# Mutational analysis of a minibinder against a fungal ACB domain

The starting design is an 84-residue minibinder with three helices and a C-terminal loop, modelled against an ACB domain-containing protein from Basidiomycota. Its helices gather around two target phenylalanines, while its loop lies across a neighboring, mostly helical surface. All structures and binding outcomes here are computational estimates, and none has been measured.

Target sequence: MSNIKAQFDKAVQIVKELPAEGPLKPTQDDQLLFYGYFKQANEGDNTTTRPGAFDFKGKYKWDAWKKLEGTSKEEAMAKYVELLKSKLEAAGDETSKAKLAELEAAGAA

Starting binder sequence: SREKREFRRQYRRFRRRMEASDDPELRRRAARLFARLDRVLDRADRLSDEEFRRETARILADFEREYIEQMAKHDGNYLLNPNQ

The two are predicted to dock like this:
């Protein structure tokens, strides 16, 4: 059984390092998924007040977190890791392969 | 209602911000949004809060998507930051 907390921590580090351009640039939908899983994994269910009608970024991010209501922190960690793995595999370049290896190694301990 | 009053307050602030923008394309898109929202606001007293939310959300949806797309062109990771 892999250590999902350790994998999640490594995955968060890798996502913070993702470039603003290039083959690993996440789509807007991917960015919202990463955001939602991160918040759910660290804080659990969203109990905050939804942002106002004209706070567009805030509403999109709030909704991305809120729709995960009921998801356990551990499952949210797993989903975050799974999403990152899929992006690294799709990119397939040497940097992505190295990051994928780091991610797998973190879970083996 | 309190919800409709708060919406009007936020709308006035947003409208002032958009009209002050140096971006003529953004001003043009915003003006089309304002025309649609003003029509709903003119009849807001005849709508329930739920109907009001639904109609304003429908009108805002196209503008929201376009706005986020435009911001992504300037900041490729616009939606990713967990502290915002």
């Amino acid at each position: 059984m892999s250590n999902i907390k350790a994998q999640f921590d490594k995955a968060v580090q890798i996502v913070k390092e993702l470039p603003a351009e290039g083959p690993l640039k996440p789509t807007q939908d991917d960015q919202l998924l990463f955001y939602g899983y991160f918040k759910q994994a660290n804080e659990g269910d969203n109990t905050t007040t939804r942002p106002g009608a004209f706070d567009f970024k805030g509403k999109y991010k709030w909704d991305a977190w809120k729709k995960l209501e009921g998801t356990s922190k551990e499952e949210a960690m797993a989903k975050y890791v799974e999403l990152l793995k899929s992006k690294l595999e799709a990119a397939g370049d040497e940097t992505s392969k190295a990051k994928l290896a780091e991610l797998e190694a973190a879970g083996a301990a | 209602s309190r919800e409709k009053r708060e919406f009007r307050r936020q709308y006035r602030r947003f409208r002032r911000r958009m009209e002050a923008s140096d971006d003529p394309e953004l001003r043009r898109r915003a003006a089309r949004l304002f025309a649609r929202l003003d029509r709903v606001l003119d009849r807001a007293d005849r709508l329930s809060d739920e109907e009001f939310r639904r109609e304003t959300a429908r009108i805002l949806a196209d503008f929201e998507r376009e706005y986020i797309e435009q911001m992504a062109k300037h900041d490729g990771n616009y939606l990713l930051n967990p502290n915002q």

Binder residues F7, Q10, Y11, F14, L37 and L60 surround target F54. Target F56 meets binder F14 and a stripe of helix 3 made of L60, F63, E64, Y67 and I68. In the binder's loop, G76, Y78 and L79 make backbone hydrogen bonds to target Q31, while L79, L80 and P82 cover target V15, L32, F34 and F38.

## 1. R65->I

The first round places isoleucine at binder position 65 in helix 3, where arginine only grazes target Y60. Computed binding is essentially unchanged, and the starting design remains the current lead. Isoleucine is just as marginal against Y60, and binder L60 picks up a contact with target A53. Position 65 appears too peripheral for this exchange to matter.

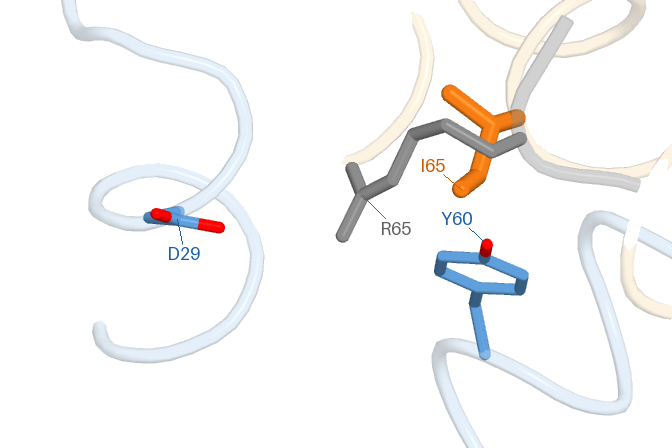
R65->I beside target D29 and Y60, with the old side chain in gray, the new one in orange and target residues in blue. Throughout, dashed lines are the polar contacts of just the one model drawn; only those that persist from model to model count as bonds in the text.

## 2. I68->S

Binder I68, a helix 3 residue resting against target Q28, F56 and Y60, becomes serine. Predicted binding is weaker, so I68 stays. Serine only skims Q28 and Y60 and no longer reaches F56. New hydrogen bonds from binder N77 and Y78 to target P19 and Q28 do not compensate, which suggests that the two target rings need a substantial nonpolar partner.

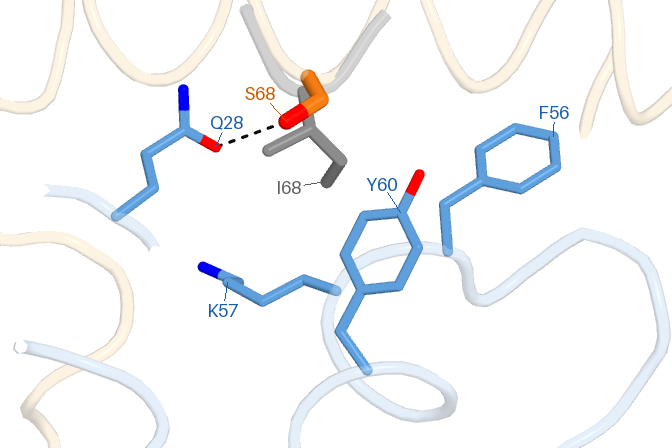
I68->S with target Q28, F56, K57 and Y60.

## 3. L79->Q

In the binder's loop, L79 lies against target Q28, Q31 and L32 and makes a backbone hydrogen bond to Q31. With glutamine in its place, the design is inferior by the score and is set aside. Q79 hardly reaches Q31, and the binder shifts. Although a few contacts form elsewhere, binder G76 loses its bond to Q31 and L80 leaves target V15 and F34. Leucine probably acts as a hydrophobic anchor for the loop.

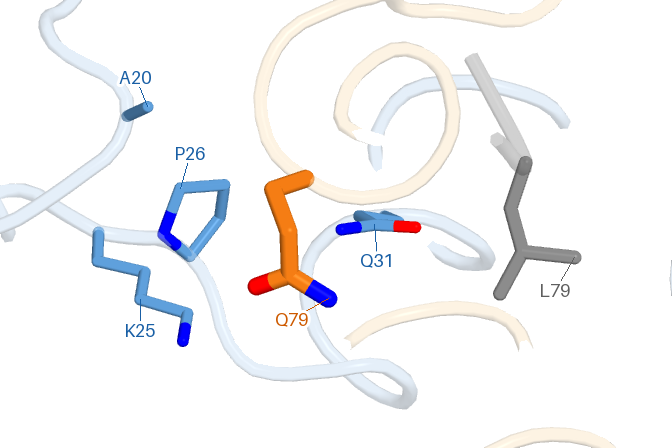
L79->Q near target A20, K25, P26 and Q31, with the old binder laid onto the new pose.

## 4. L80->K

This round substitutes lysine for binder L80, the loop residue that contacts target V15, Q31 and F34. Computed binding goes down, and leucine is retained. The variant cannot be placed reliably on the target, so its contacts are unknown. One plausible cost is the introduction of a charge against a largely nonpolar patch.

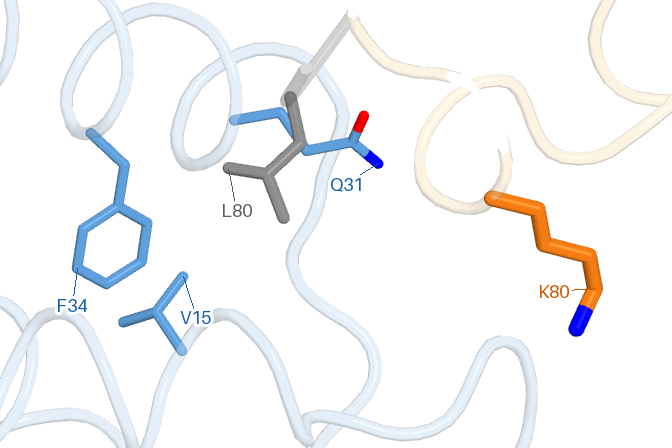
L80->K with target V15, Q31 and F34, the variant laid onto the earlier design's pose.

## 5. N77->T

Binder N77, a loop residue in only faint contact with target L18, P19, A20, P26 and Q31, is mutated to threonine. The result is weaker predicted binding, and the current lead stands. Threonine keeps just the faint contact with Q31. Farther along, binder N83 meets target F38, but N81 loses its backbone hydrogen bond to target K61. The branched side chain may alter the loop's preferred shape.

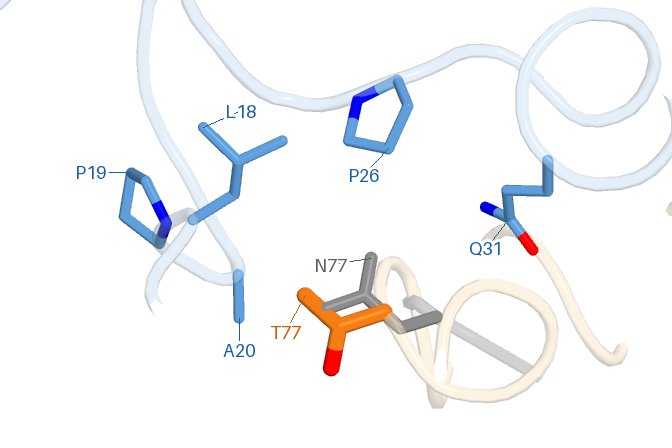
N77->T among target L18, P19, A20, P26 and Q31.

## 6. Q10->W

Tryptophan replaces binder Q10, which reaches from helix 1 to hydrogen-bond with the backbone of target A53 and lean on F54. The variant is far inferior by the score and is dropped. No dependable binding arrangement emerges. The indole ring is probably too large for this spot beside the target loop.

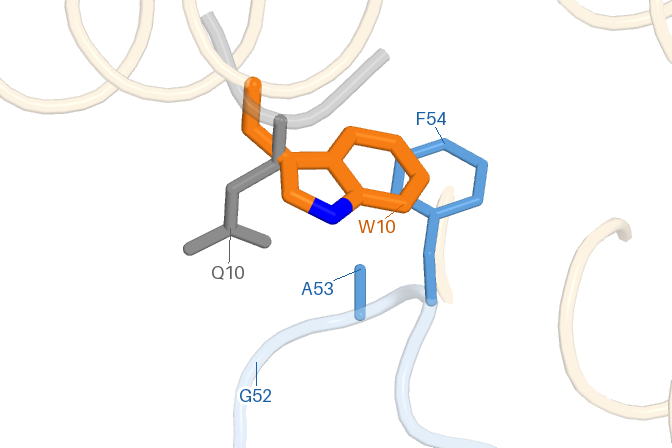
Q10->W by target G52, A53 and F54, the variant superimposed on the earlier design's pose.

## 7. Y78->F

Binder Y78 sits in the loop against target K57, with a backbone hydrogen bond to Q31, and mutation to phenylalanine removes only its hydroxyl. Predicted binding is stronger, and this variant becomes the current lead. F78 keeps both interactions, while new backbone hydrogen bonds join binder A72 to target Q31, K73 to target K25, and Q84 to target K61. The hydroxyl seems dispensable, and its removal may let the loop and the end of helix 3 settle closer to the target.

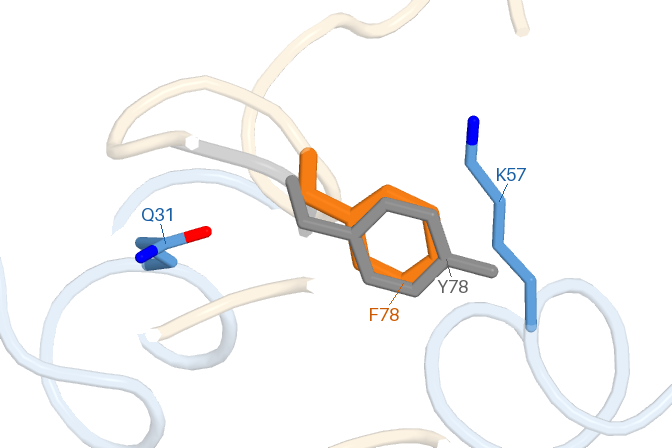
Y78->F with target Q31 and K57.

## 8. Y11->F

With F78 in place, the same exchange is made at binder Y11, a helix 1 neighbor of target F54. Computed binding holds about level, and the mutation is not carried forward. F11 still contacts F54, suggesting that the ring supplies what matters here.

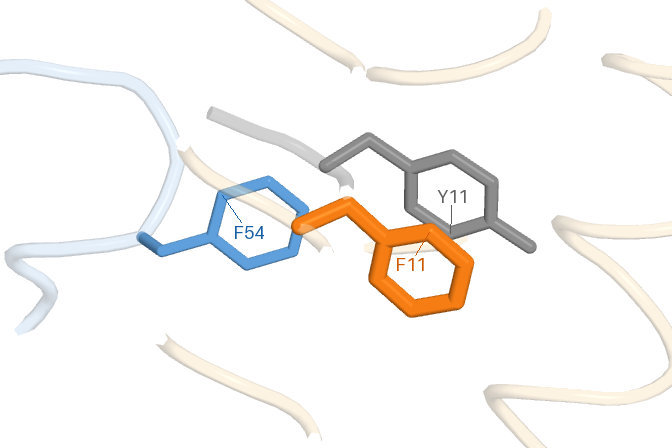
Y11->F next to target F54.

## 9. N77->F

Phenylalanine is introduced at binder N77, which in the current lead only brushes target Q31. Computed binding goes down sharply, so asparagine stays. The ring adds no real contact, the backbone hydrogen bonds of binder A72 and K73 disappear, and L79 parts from target Q28. Since threonine also costs a bond elsewhere, asparagine probably serves by supporting the loop's conformation.

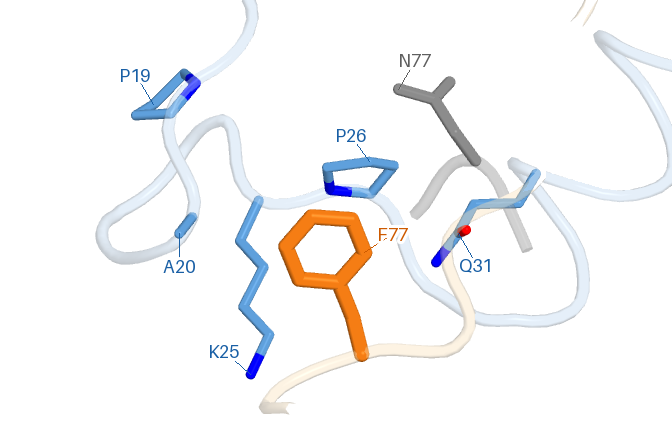
N77->F near target P19, A20, K25, P26 and Q31, with the old binder laid onto the new pose.

## 10. Q10->W

Binder Q10, still bonded to the target A53 backbone and touching F54, is changed to tryptophan in the F78 background. Predicted binding is much weaker, and the current lead is unchanged. As in round 6, the variant has no reliable placement, consistent with a size problem in helix 1 that the loop mutation does not relieve.

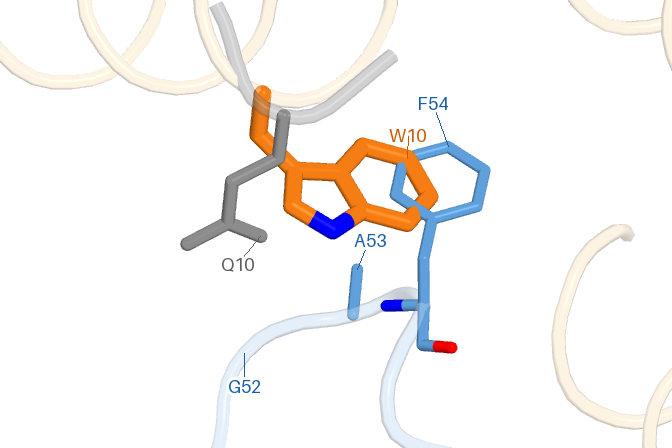
Q10->W with target G52, A53 and F54, the variant overlaid on the earlier design's pose.

## 11. Q10->E

Glutamate now takes the place of binder Q10, exchanging the amide that bonds to target A53 for a carboxylate. The two designs are comparable by the score, and glutamine is kept. E10 stays against target F54 without the hydrogen bond, and binder P82 loses a contact with target Y35. The bond thus appears to contribute little, which points to bulk as the trouble with tryptophan.

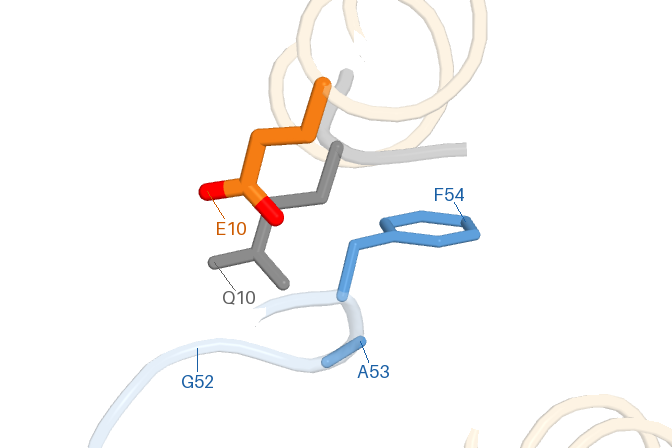
Q10->E beside target G52, A53 and F54.

## 12. G76->P

Binder G76, near the start of the loop, becomes proline. In the current lead this glycine makes only glancing contact with target K25, P26 and Q31. Computed binding goes up, and the variant carrying both P76 and F78 takes over as the current lead. The proline ring rests on target A20 and P26, although binder Q84 gives up its backbone hydrogen bond to target K61. Proline likely helps by adding nonpolar contact and stiffening a flexible segment.

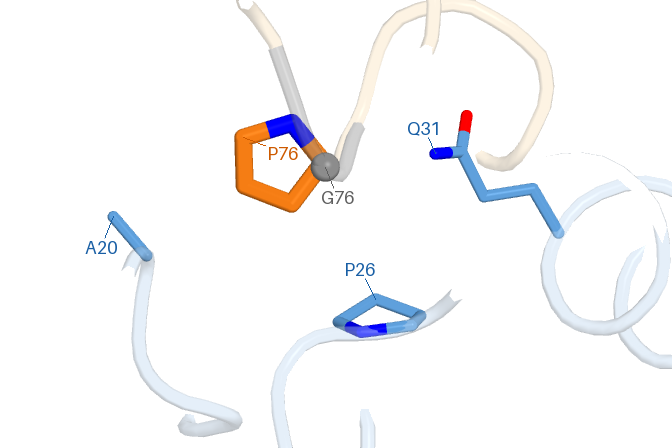
G76->P with target A20, P26 and Q31.

## 13. E64->V

In helix 3, binder E64 lies along target F56 and Y60 and forms a salt bridge with K59. Mutating it to valine makes predicted binding far weaker, and E64 is retained. Valine still touches both rings but cannot pair with the lysine. Binder A72 also loses its hold on target Q28 and Q31, and K73 its bond to target K25. The salt bridge may therefore help position the end of the helix.

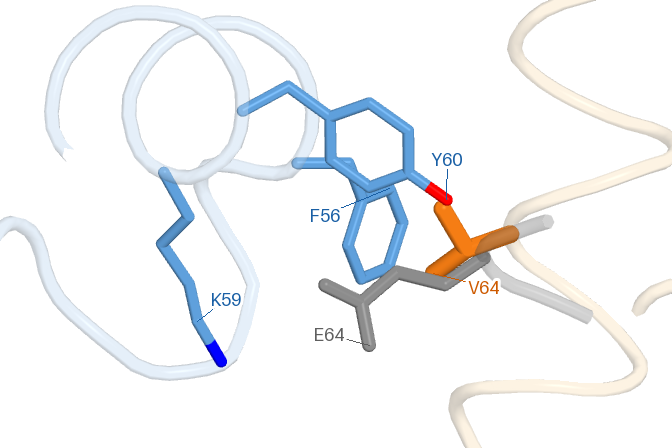
E64->V with target F56, K59 and Y60.

## 14. L79->Q

Glutamine is tested at binder L79 in the loop that now contains P76 and F78, where leucine still contacts target Q28, Q31 and L32. By the score, the variant is far inferior and is discarded. The binder shifts, leaving Q79 with a backbone hydrogen bond to target K57 while L80 moves onto Q28 and L32. Binder I68 separates from target F56, and the A72 and K73 hydrogen bonds break. The revised loop apparently still depends on its leucine anchor.

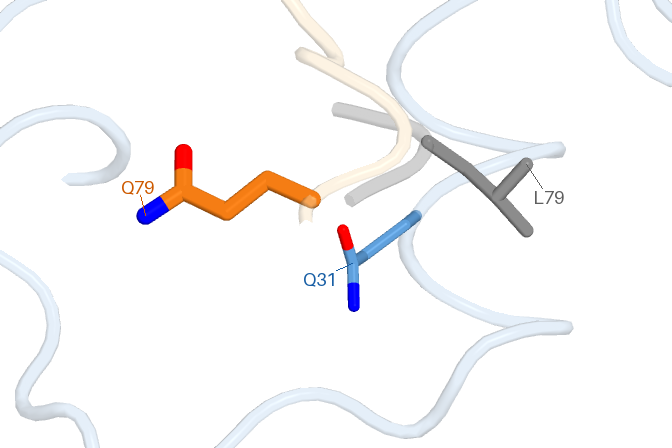
L79->Q near target Q31, with the old binder superimposed on the new pose.

## 15. F7->L

Binder F7, which contacts target A53 and F54 from helix 1, is mutated to leucine. There is no appreciable change in predicted binding, and F7 stays. L7 keeps the F54 contact but not the one with A53, so a smaller hydrophobic side chain seems sufficient.

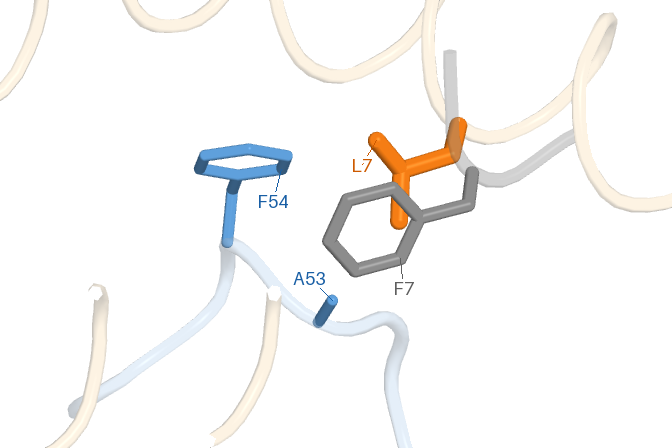
F7->L beside target A53 and F54.

## 16. L79->F

This round puts phenylalanine at binder L79, over target Q28, Q31 and L32. Computed binding goes down, leaving the current lead in place. F79 preserves the backbone hydrogen bond and the contacts with Q31 and L32, and trades Q28 for target K57, Y60 and K61. Binder Q84 also regains its bond to K61. These broader contacts do not explain the decline, though leucine may simply fit the site's shape better.

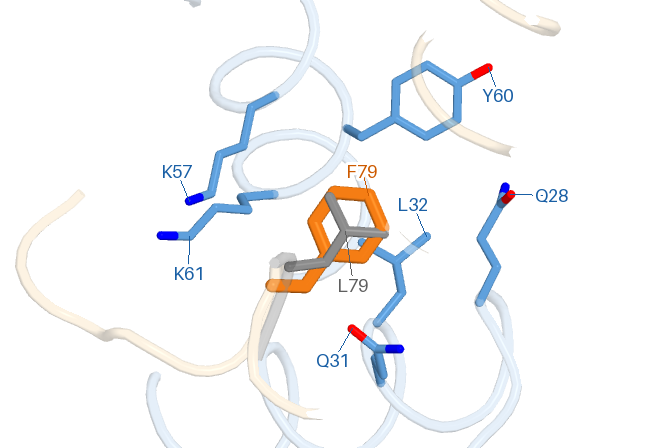
L79->F among target Q28, Q31, L32, K57, Y60 and K61.

## 17. Q10->E

Binder Q10, with its hydrogen bond to target A53 and its contact with F54, is changed to glutamate in the P76 and F78 background. Predicted binding stays about the same, and the mutation is not adopted. E10 again keeps only the F54 contact, supporting the inference that size matters more here than the hydrogen bond.

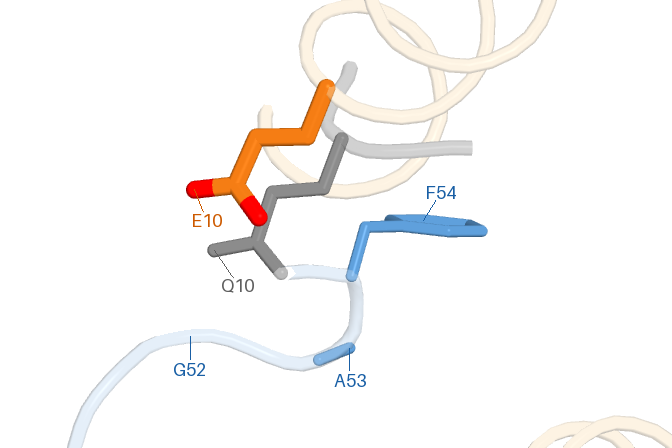
Q10->E with target G52, A53 and F54.

## The resulting design

The best design overall carries two mutations, Y78->F and G76->P. Its predicted binding is far stronger than that of the starting design, and its interface is modelled with confidence.

Final binder sequence: SREKREFRRQYRRFRRRMEASDDPELRRRAARLFARLDRVLDRADRLSDEEFRRETARILADFEREYIEQMAKHDPNFLLNPNQ

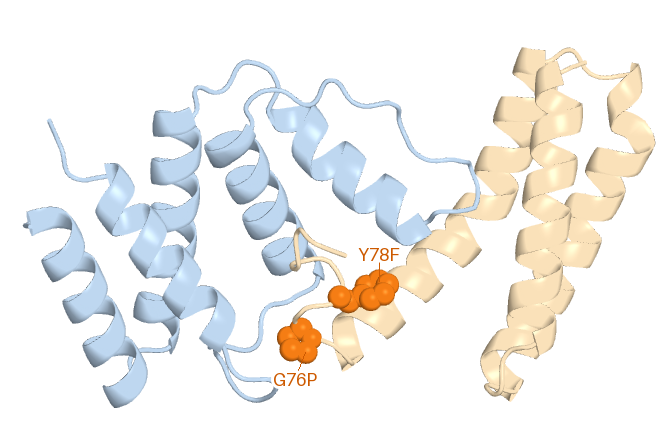
The whole final complex, with the target in pale blue, the binder in pale orange and the side chains from G76->P and Y78->F as orange spheres.

## What the target wants from a binder

The predictions favor a largely hydrophobic enclosure for target F54 and F56, supplied here by binder F7, Y11, F14, L37, L60, F63, Y67 and I68, though several of these are untested by mutation. Leucine is tolerated at binder position 7 and phenylalanine at 11. Position 10 suits a side chain the size of glutamine or glutamate, position 68 a sizable nonpolar one, and position 64 a glutamate that can reach target K59.

In the binder's loop, the predictions favor leucine at 79 against target Q28, Q31 and L32, and leucine at 80 against target V15 and F34, along with backbone hydrogen bonding to Q31. They also prefer proline at 76 against target A20 and P26, phenylalanine at 78 along target K57, and asparagine at 77 despite its scant contact.

The computed outcomes argue against tryptophan at binder position 10, valine at 64, serine at 68, threonine or phenylalanine at 77, glutamine or phenylalanine at 79, and lysine at 80.